# Fitting a minibinder to a MerR-family regulator

The surface this binder covers is mostly helical, a patch of aromatic and aliphatic side chains bordered by polar and charged ones. It belongs to a MerR-family DNA-binding transcriptional regulator from Pseudobutyrivibrio.

Target sequence: MITLKELCDYTRVTRRTIQGYEEKGLLKSVSKNKMGHLLYDSESIEQVNLIRFYQSIGFSLREIKHFEEMDPVEFKKLMEEKIVTLQAESILVKDKIKKIHSIIDDGVQFPWKE

The 67-residue binder meets it with two helices joined by a loop.

Starting binder: QKMSLMKMASAAARIAFKFINRASKQGHYGHHDDDDDDDDYGHYASPEAQQIAINLFLRFLEKLAKQ

Here is the predicted structure of the unmutated complex.
Amino acid sequence: MITLKELCDYTRVTRRTIQGYEEKGLLKSVSKNKMGHLLYDSESIEQVNLIRFYQSIGFSLREIKHFEEMDPVEFKKLMEEKIVTLQAESILVKDKIKKIHSIIDDGVQFPWKE
Amino acid sequence: QKMSLMKMASAAARIAFKFINRASKQGHYGHHDDDDDDDDYGHYASPEAQQIAINLFLRFLEKLAKQ
């Protein structure tokens, strides 16, 4: 059993982050000590790290809440669709970079040099 | 020994998360301690790094499920 502070230290998140997960129903404390402090276990650490991973690849807490209800086929399809979305975003970013480079190459000409 | 789906997902996520955390730090040059302000606004890796992370996650998850 670990305290909220220890949970935050182990998972490198803030108390506000843990409270947000609990408010969304993604995390639940295991018990309280006699002073009323919330206590967590090793499954709590695993759950926080898993949520953080899902957020790091672009899922919202609302989307993550639905993952536990998905069967494996639906979950895999959702992840594959996310990859397709990320591929499209990558292409758009690369296109923007090319446009910026073209502006730099054309815009660095010095028209006052005549 | 039977792993629950959550434990398999957590194990796969640990590997993919190490990758994406390193990629995020490289992609956010000049990012410093914005302590405690933006919990939902974490370190953002590039879309390419996120794709790699998802593929690592799925590959390891499938490997664990076949054990």

None of these binders has been made or tested, so every structure and outcome is computed. Each mutant is compared with the reference, the best design so far, and its mutations carry forward only if it becomes the new reference.

## 1. D36Q/P47L/Q51Y

Q: What does D36Q/P47L/Q51Y do to predicted affinity?

A: It reduces it. In helix 2, P47 lies against target L86, E89 and S90, but leucine keeps only E89. Y51 trades target L86 for I83 and hydrogen-bonds to Q87, while loop position 36 stays peripheral. Binder E48 and Q50 also lose contacts, so the helix may sit less snugly.

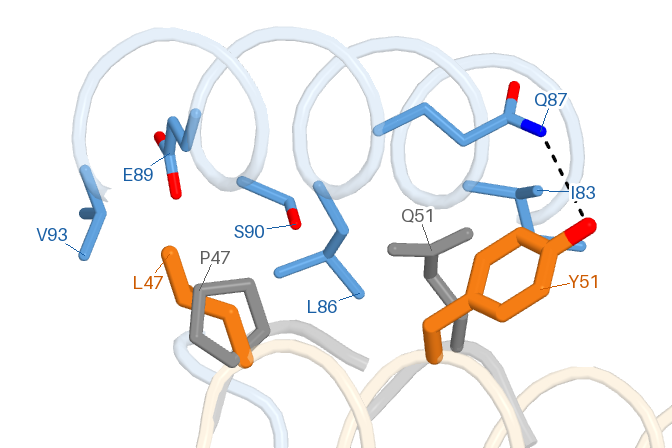
Q51Y and P47L near target L86, Q87 and E89, with old side chains gray, new ones orange and target residues blue. Each close-up shows one of several predicted models, with close polar atoms joined by dashes; a bond that most other predictions lack is treated as absent in the text.

## 2. E48K/I54L/F57L

Q: What is the impact of E48K/I54L/F57L on binding strength?

A: Predicted strength falls sharply. In the reference's helix 2, E48 hydrogen-bonds to target S90, I54 nestles among target I57, M79, K82 and I83, and F57 meets target F53, Y54 and F75. The mutant cannot be placed reliably. Losing the aromatic ring may matter, but no mutation is isolated.

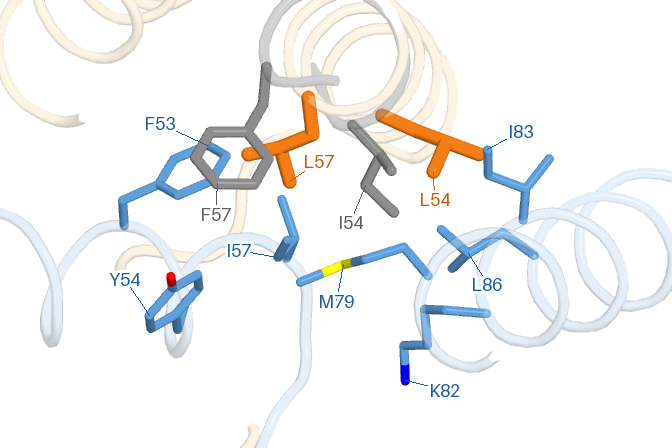
I54L and F57L, overlaid on the reference pose, near target F53, Y54, I57 and M79.

## 3. M6R

Q: Could M6R give the binder a tighter hold?

A: Yes, a tighter hold is predicted, and this becomes the reference. In helix 1, methionine rests against target E43. Arginine instead hydrogen-bonds to target Q47, while binder K7 gains a salt bridge to target E43. A polar side chain seems to suit this polar edge.

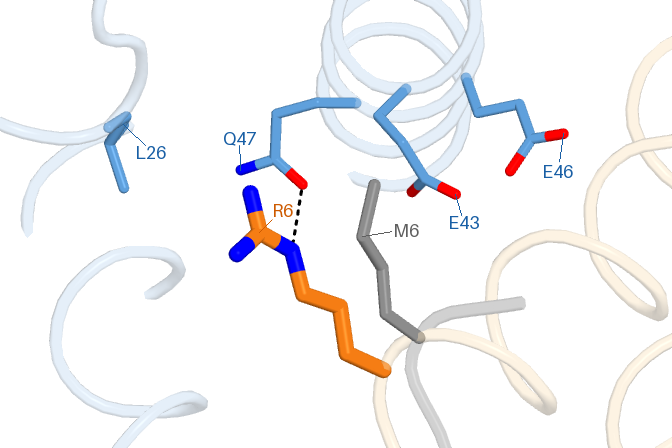
M6R near target E43, E46 and Q47.

## 4. L58S

Q: What does L58S do to affinity?

A: It greatly reduces predicted affinity. L58 in helix 2 lies against target M79, and with serine no dependable binding arrangement emerges. Serine is probably too small and polar to replace that hydrophobic contact.

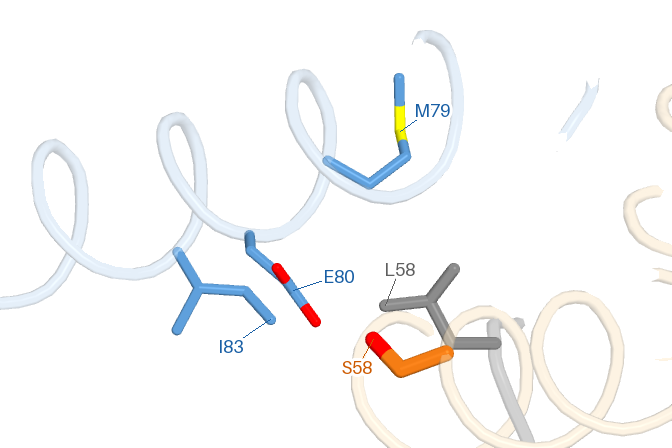
L58S near target M79, E80 and I83.

## 5. L58Q

Q: How does L58Q affect binding strength?

A: Computed strength drops steeply. The leucine touching target M79 is again gone, and the binder's placement is uncertain. Glutamine has more reach than serine, which suggests that hydrophobic character matters here.

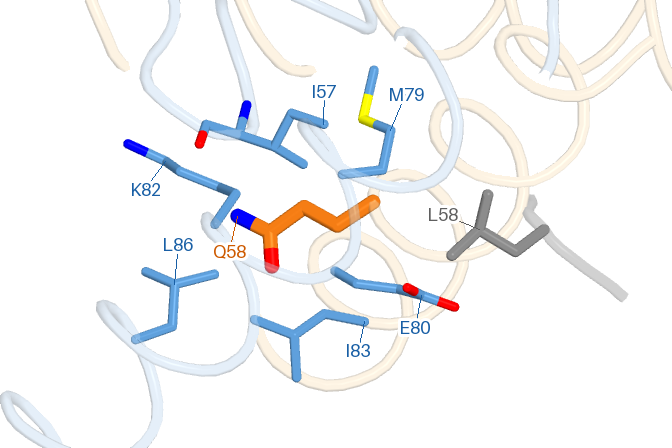
L58Q, overlaid on the reference pose, near target M79 and I83.

## 6. L5F/Q50D/Q51M

Q: Could L5F/Q50D/Q51M tighten the hold?

A: No, the modelled hold is looser. Position 5 in helix 1 goes from grazing target M70 to leaning on F75. D50 keeps target I57 and L86 but loses a hydrogen bond to the S56 backbone, while M51 retains target L86 and Q87. The whole binder shifts, with F17 replacing I20 against target S56, so no single cause stands out.

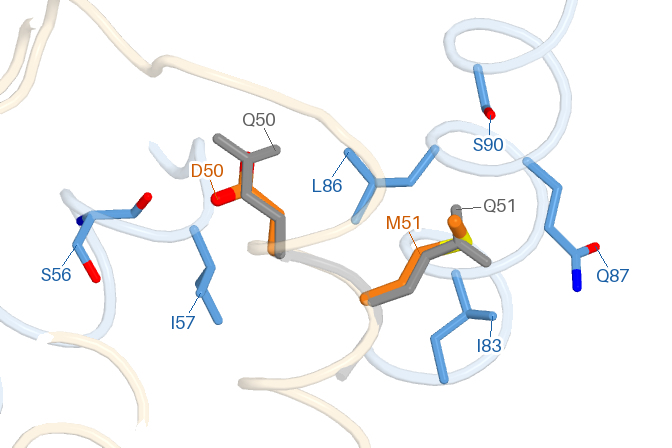
Q50D and Q51M near target S56, I57, L86 and Q87.

## 7. I20Y

Q: What happens to affinity with I20Y?

A: Predicted affinity is much lower. I20 in helix 1 sits against target S56, whereas tyrosine finds no lasting partner. Its ring may be too bulky for the spot.

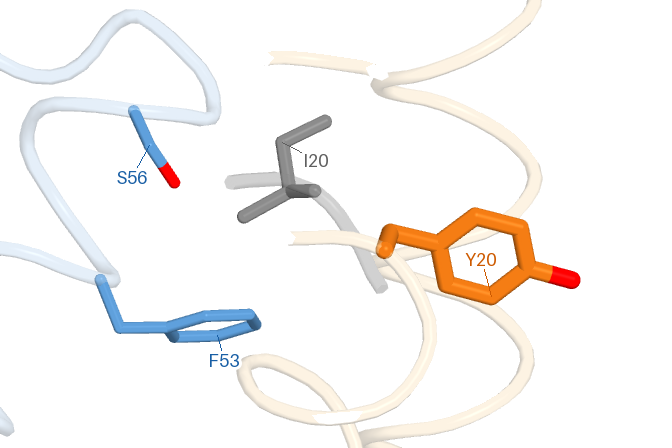
I20Y near target F53 and S56.

## 8. L61V

Q: What impact does L61V have on binding strength?

A: Predicted strength is about the same. L61 in helix 2 reaches target F75, and the shorter valine makes no consistent contact. That interaction appears dispensable.

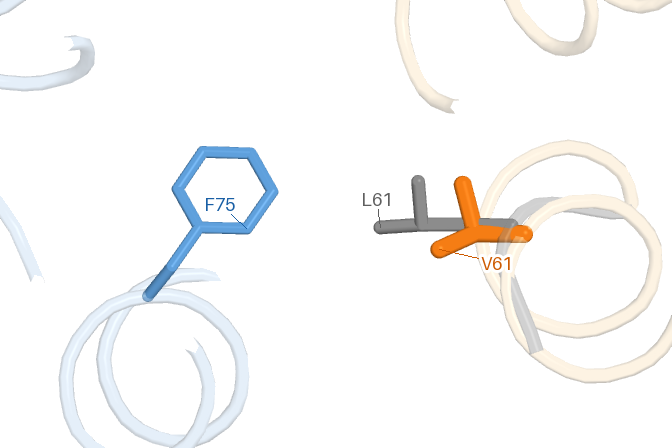
L61V near target F75.

## 9. D40G

Q: Could D40G give a firmer grip?

A: No, the computed grip stays similar. Neither aspartate nor glycine engages the target steadily from this loop position, so there is probably little to lose.

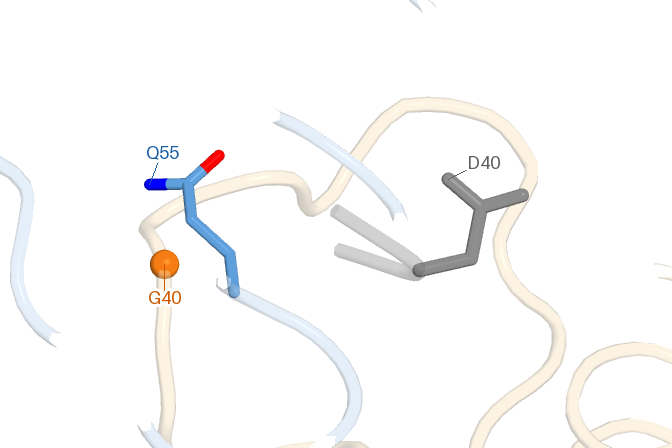
D40G near target Q55, with the reference overlaid on the mutant's pose.

## 10. A16L

Q: What does A16L do to predicted affinity?

A: It reduces it severely. A16 in helix 1 lies against target F53, and the mutant has no reliable placement. Alanine likely allows a close approach that leucine obstructs.

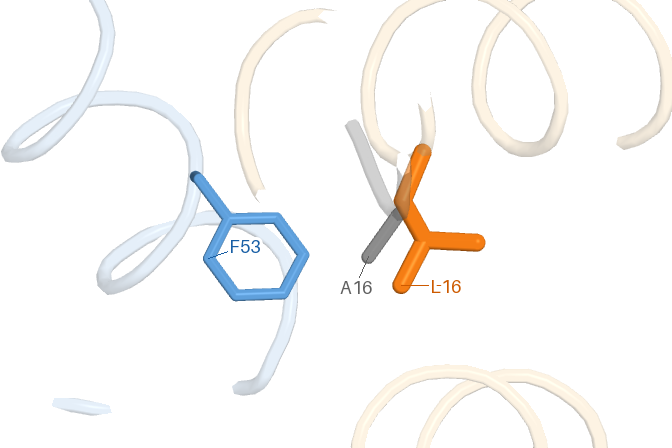
A16L near target F53.

## 11. R6N

Q: How does binding strength respond to R6N?

A: It is predicted to change little. Asparagine keeps arginine's hydrogen bond to target Q47, suggesting that polarity matters more than positive charge here.

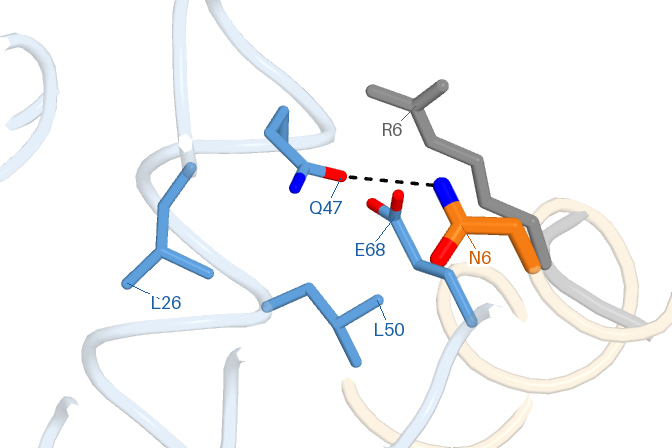
R6N near target Q47 and L50.

## 12. E62N

Q: Could E62N strengthen the hold?

A: No, a similar hold is expected. E62 in helix 2 forms a salt bridge with target K76, which asparagine only brushes. The bridge apparently adds little, perhaps because water competes for both charges.

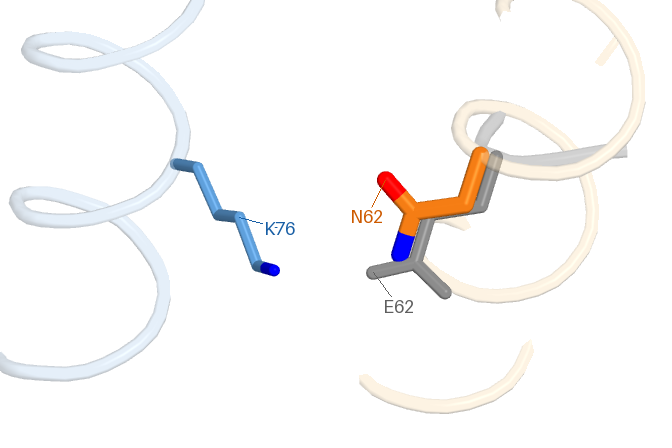
E62N near target K76.

## 13. Q51E

Q: What does Q51E do to affinity?

A: It raises predicted affinity, making this the reference. Q51 in helix 2 rests on target L86 and Q87. Glutamate lies against target I83 and Q87 and hydrogen-bonds to the latter, while binder Q50 loses its bond to the target backbone. Tyrosine makes similar contacts in mutant 1, amid other mutations, so the benefit may depend on a compact, charged acceptor.

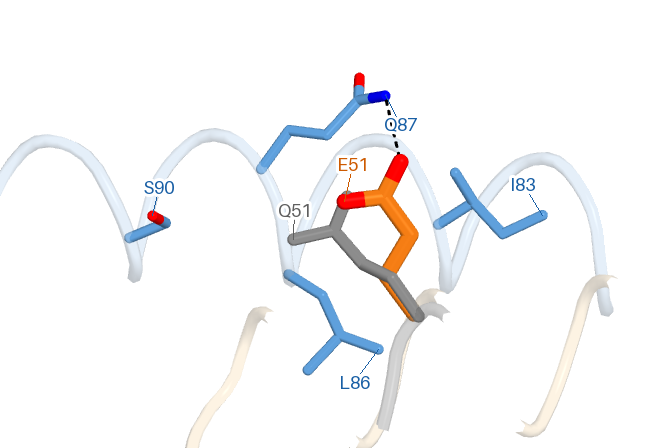
Q51E near target I83, L86 and Q87.

## 14. Q50R

Q: What is the effect of Q50R on binding strength?

A: Modelled strength is essentially unchanged. Arginine preserves helix 2's contacts with target I57 and L86 and adds a salt bridge to E89, while binder L5 leaves target F75. These changes may cancel, or both may be minor.

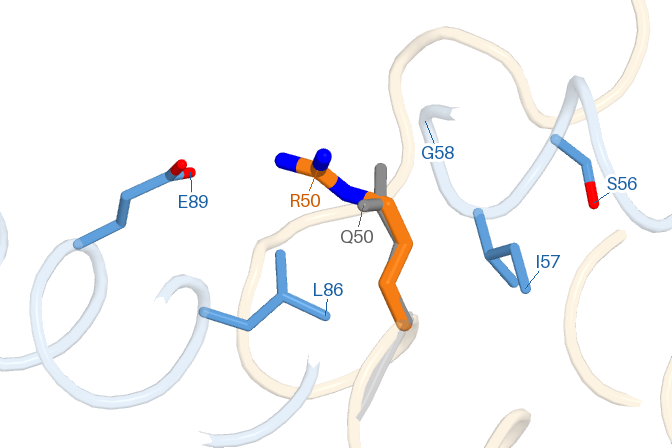
Q50R near target I57, L86 and E89.

## 15. A53N

Q: Could A53N make the hold tighter?

A: No, the predicted hold is far looser. Either side chain at this helix 2 position only skims target F53 and I57. Elsewhere, binder L5 gains target P72 and binder I20 loses target S56. The local contacts do not explain the drop, though a larger polar group may fit poorly here.

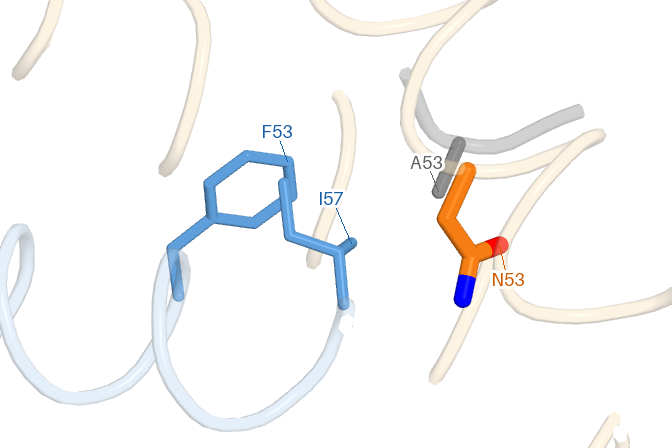
A53N near target F53 and I57.

## 16. A9L/F17L/I54L

Q: What does A9L/F17L/I54L do to computed affinity?

A: It raises it, and all three mutations enter the reference. In helix 1, L9 offers target L50 a larger hydrophobic partner, and L17 keeps target R52 and F53 while adding N49. In helix 2, L54 keeps target I57, K82 and I83 but loses M79.

Binder S10, A13 and P47 gain target E46, L50 and V93 respectively, while binder L5, E48 and F57 lose contacts. The helices may seat better, but the credit belongs to the set.

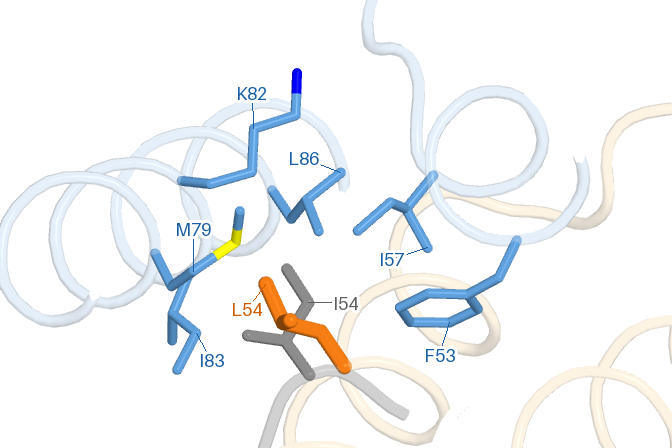
I54L near target I57, M79, K82 and I83.

## 17. D37N/D39E/E48D

Q: How does D37N/D39E/E48D affect binding strength?

A: Predicted strength stays about level. Loop positions 37 and 39 still lack steady partners. E48 only grazes target S90 and K94, whereas aspartate hydrogen-bonds to the first and forms a salt bridge with the second. Shedding water may offset those gains.

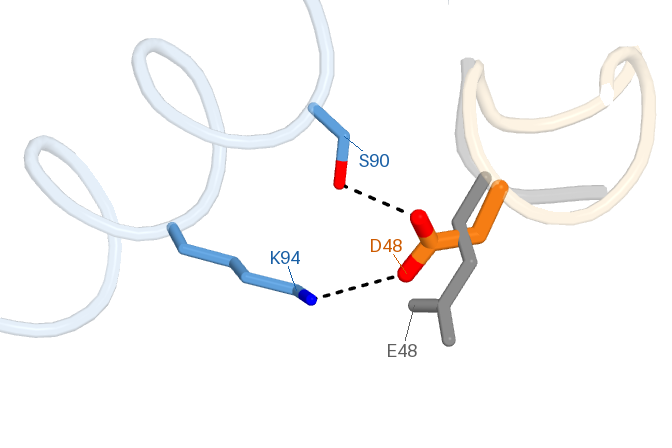
E48D near target S90 and K94.

## 18. H43K

Q: Could H43K improve the grip?

A: No, the modelled grip is comparable. The loop histidine has no stable target partner, and lysine merely brushes target S56. Binder R6 loses its hydrogen bond to target Q47, so that bond alone may not explain the benefit of M6R.

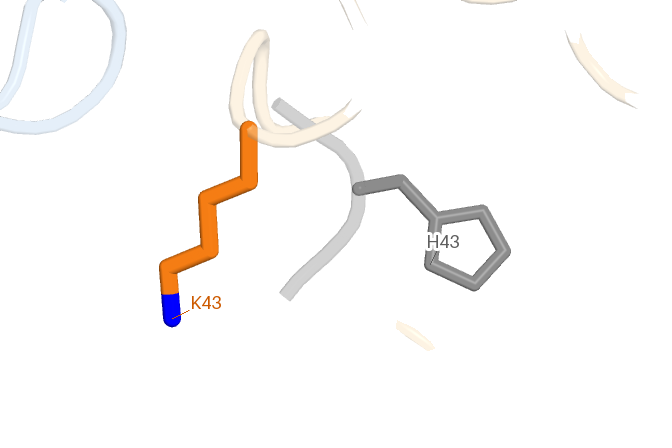
H43K, with no target residue near enough to draw.

## 19. E48D

Q: What does E48D alone do to affinity?

A: It leaves predicted affinity much as it is. Glutamate's faint contacts with target S90 and K94 give way to a hydrogen bond with S90. Extra polar bonding at this end of helix 2 again seems to offer little.

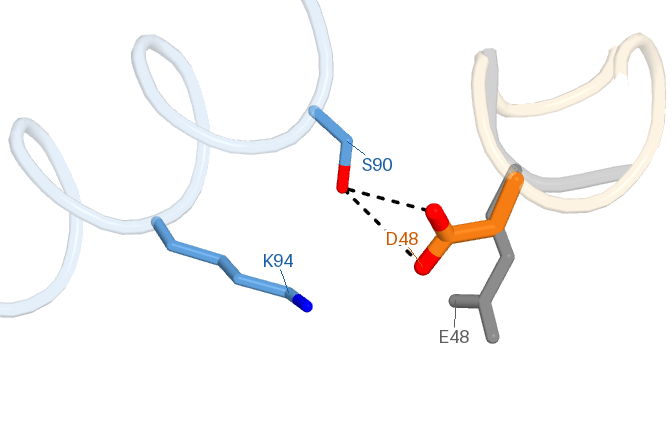
E48D beside target S90 and K94.

## What this target wants from a binder

The best design is mutant 16, which carries M6R/A9L/F17L/Q51E/I54L and is predicted to bind far better than the start, with a confidently modelled interface.

Final binder: QKMSLRKMLSAAARIALKFINRASKQGHYGHHDDDDDDDDYGHYASPEAQEIALNLFLRFLEKLAKQ

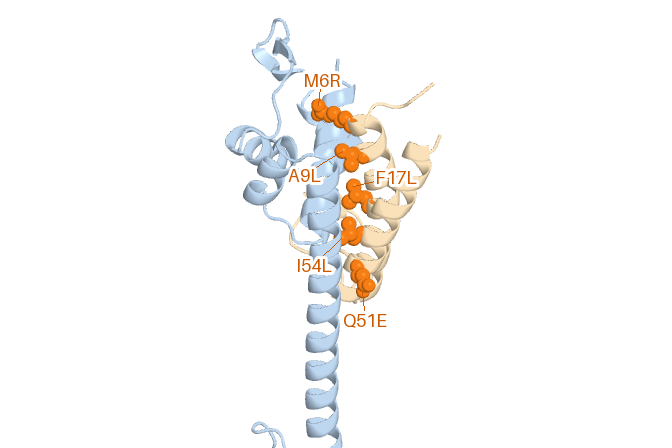
The final complex, with the target pale blue, the binder pale orange and side chains that differ from the start as orange spheres.

The predictions favor a closely fitted hydrophobic center. Binder L9, A13, A16 and L17 cover target L50 and F53, and binder I20 meets target S56. On helix 2, L54 sits by target I57 and I83, F57 by target F53 and F75, and L58 by target M79. At the edges, the predictions favor a polar side chain at binder position 6 and glutamate at 51, facing target Q47 and Q87 respectively.

They disfavor enlarging the binder's alanines at 16 and 53, placing tyrosine at 20, or making 58 polar. Loop mutations that barely reach the target and added peripheral salt bridges bring no clear predicted gain.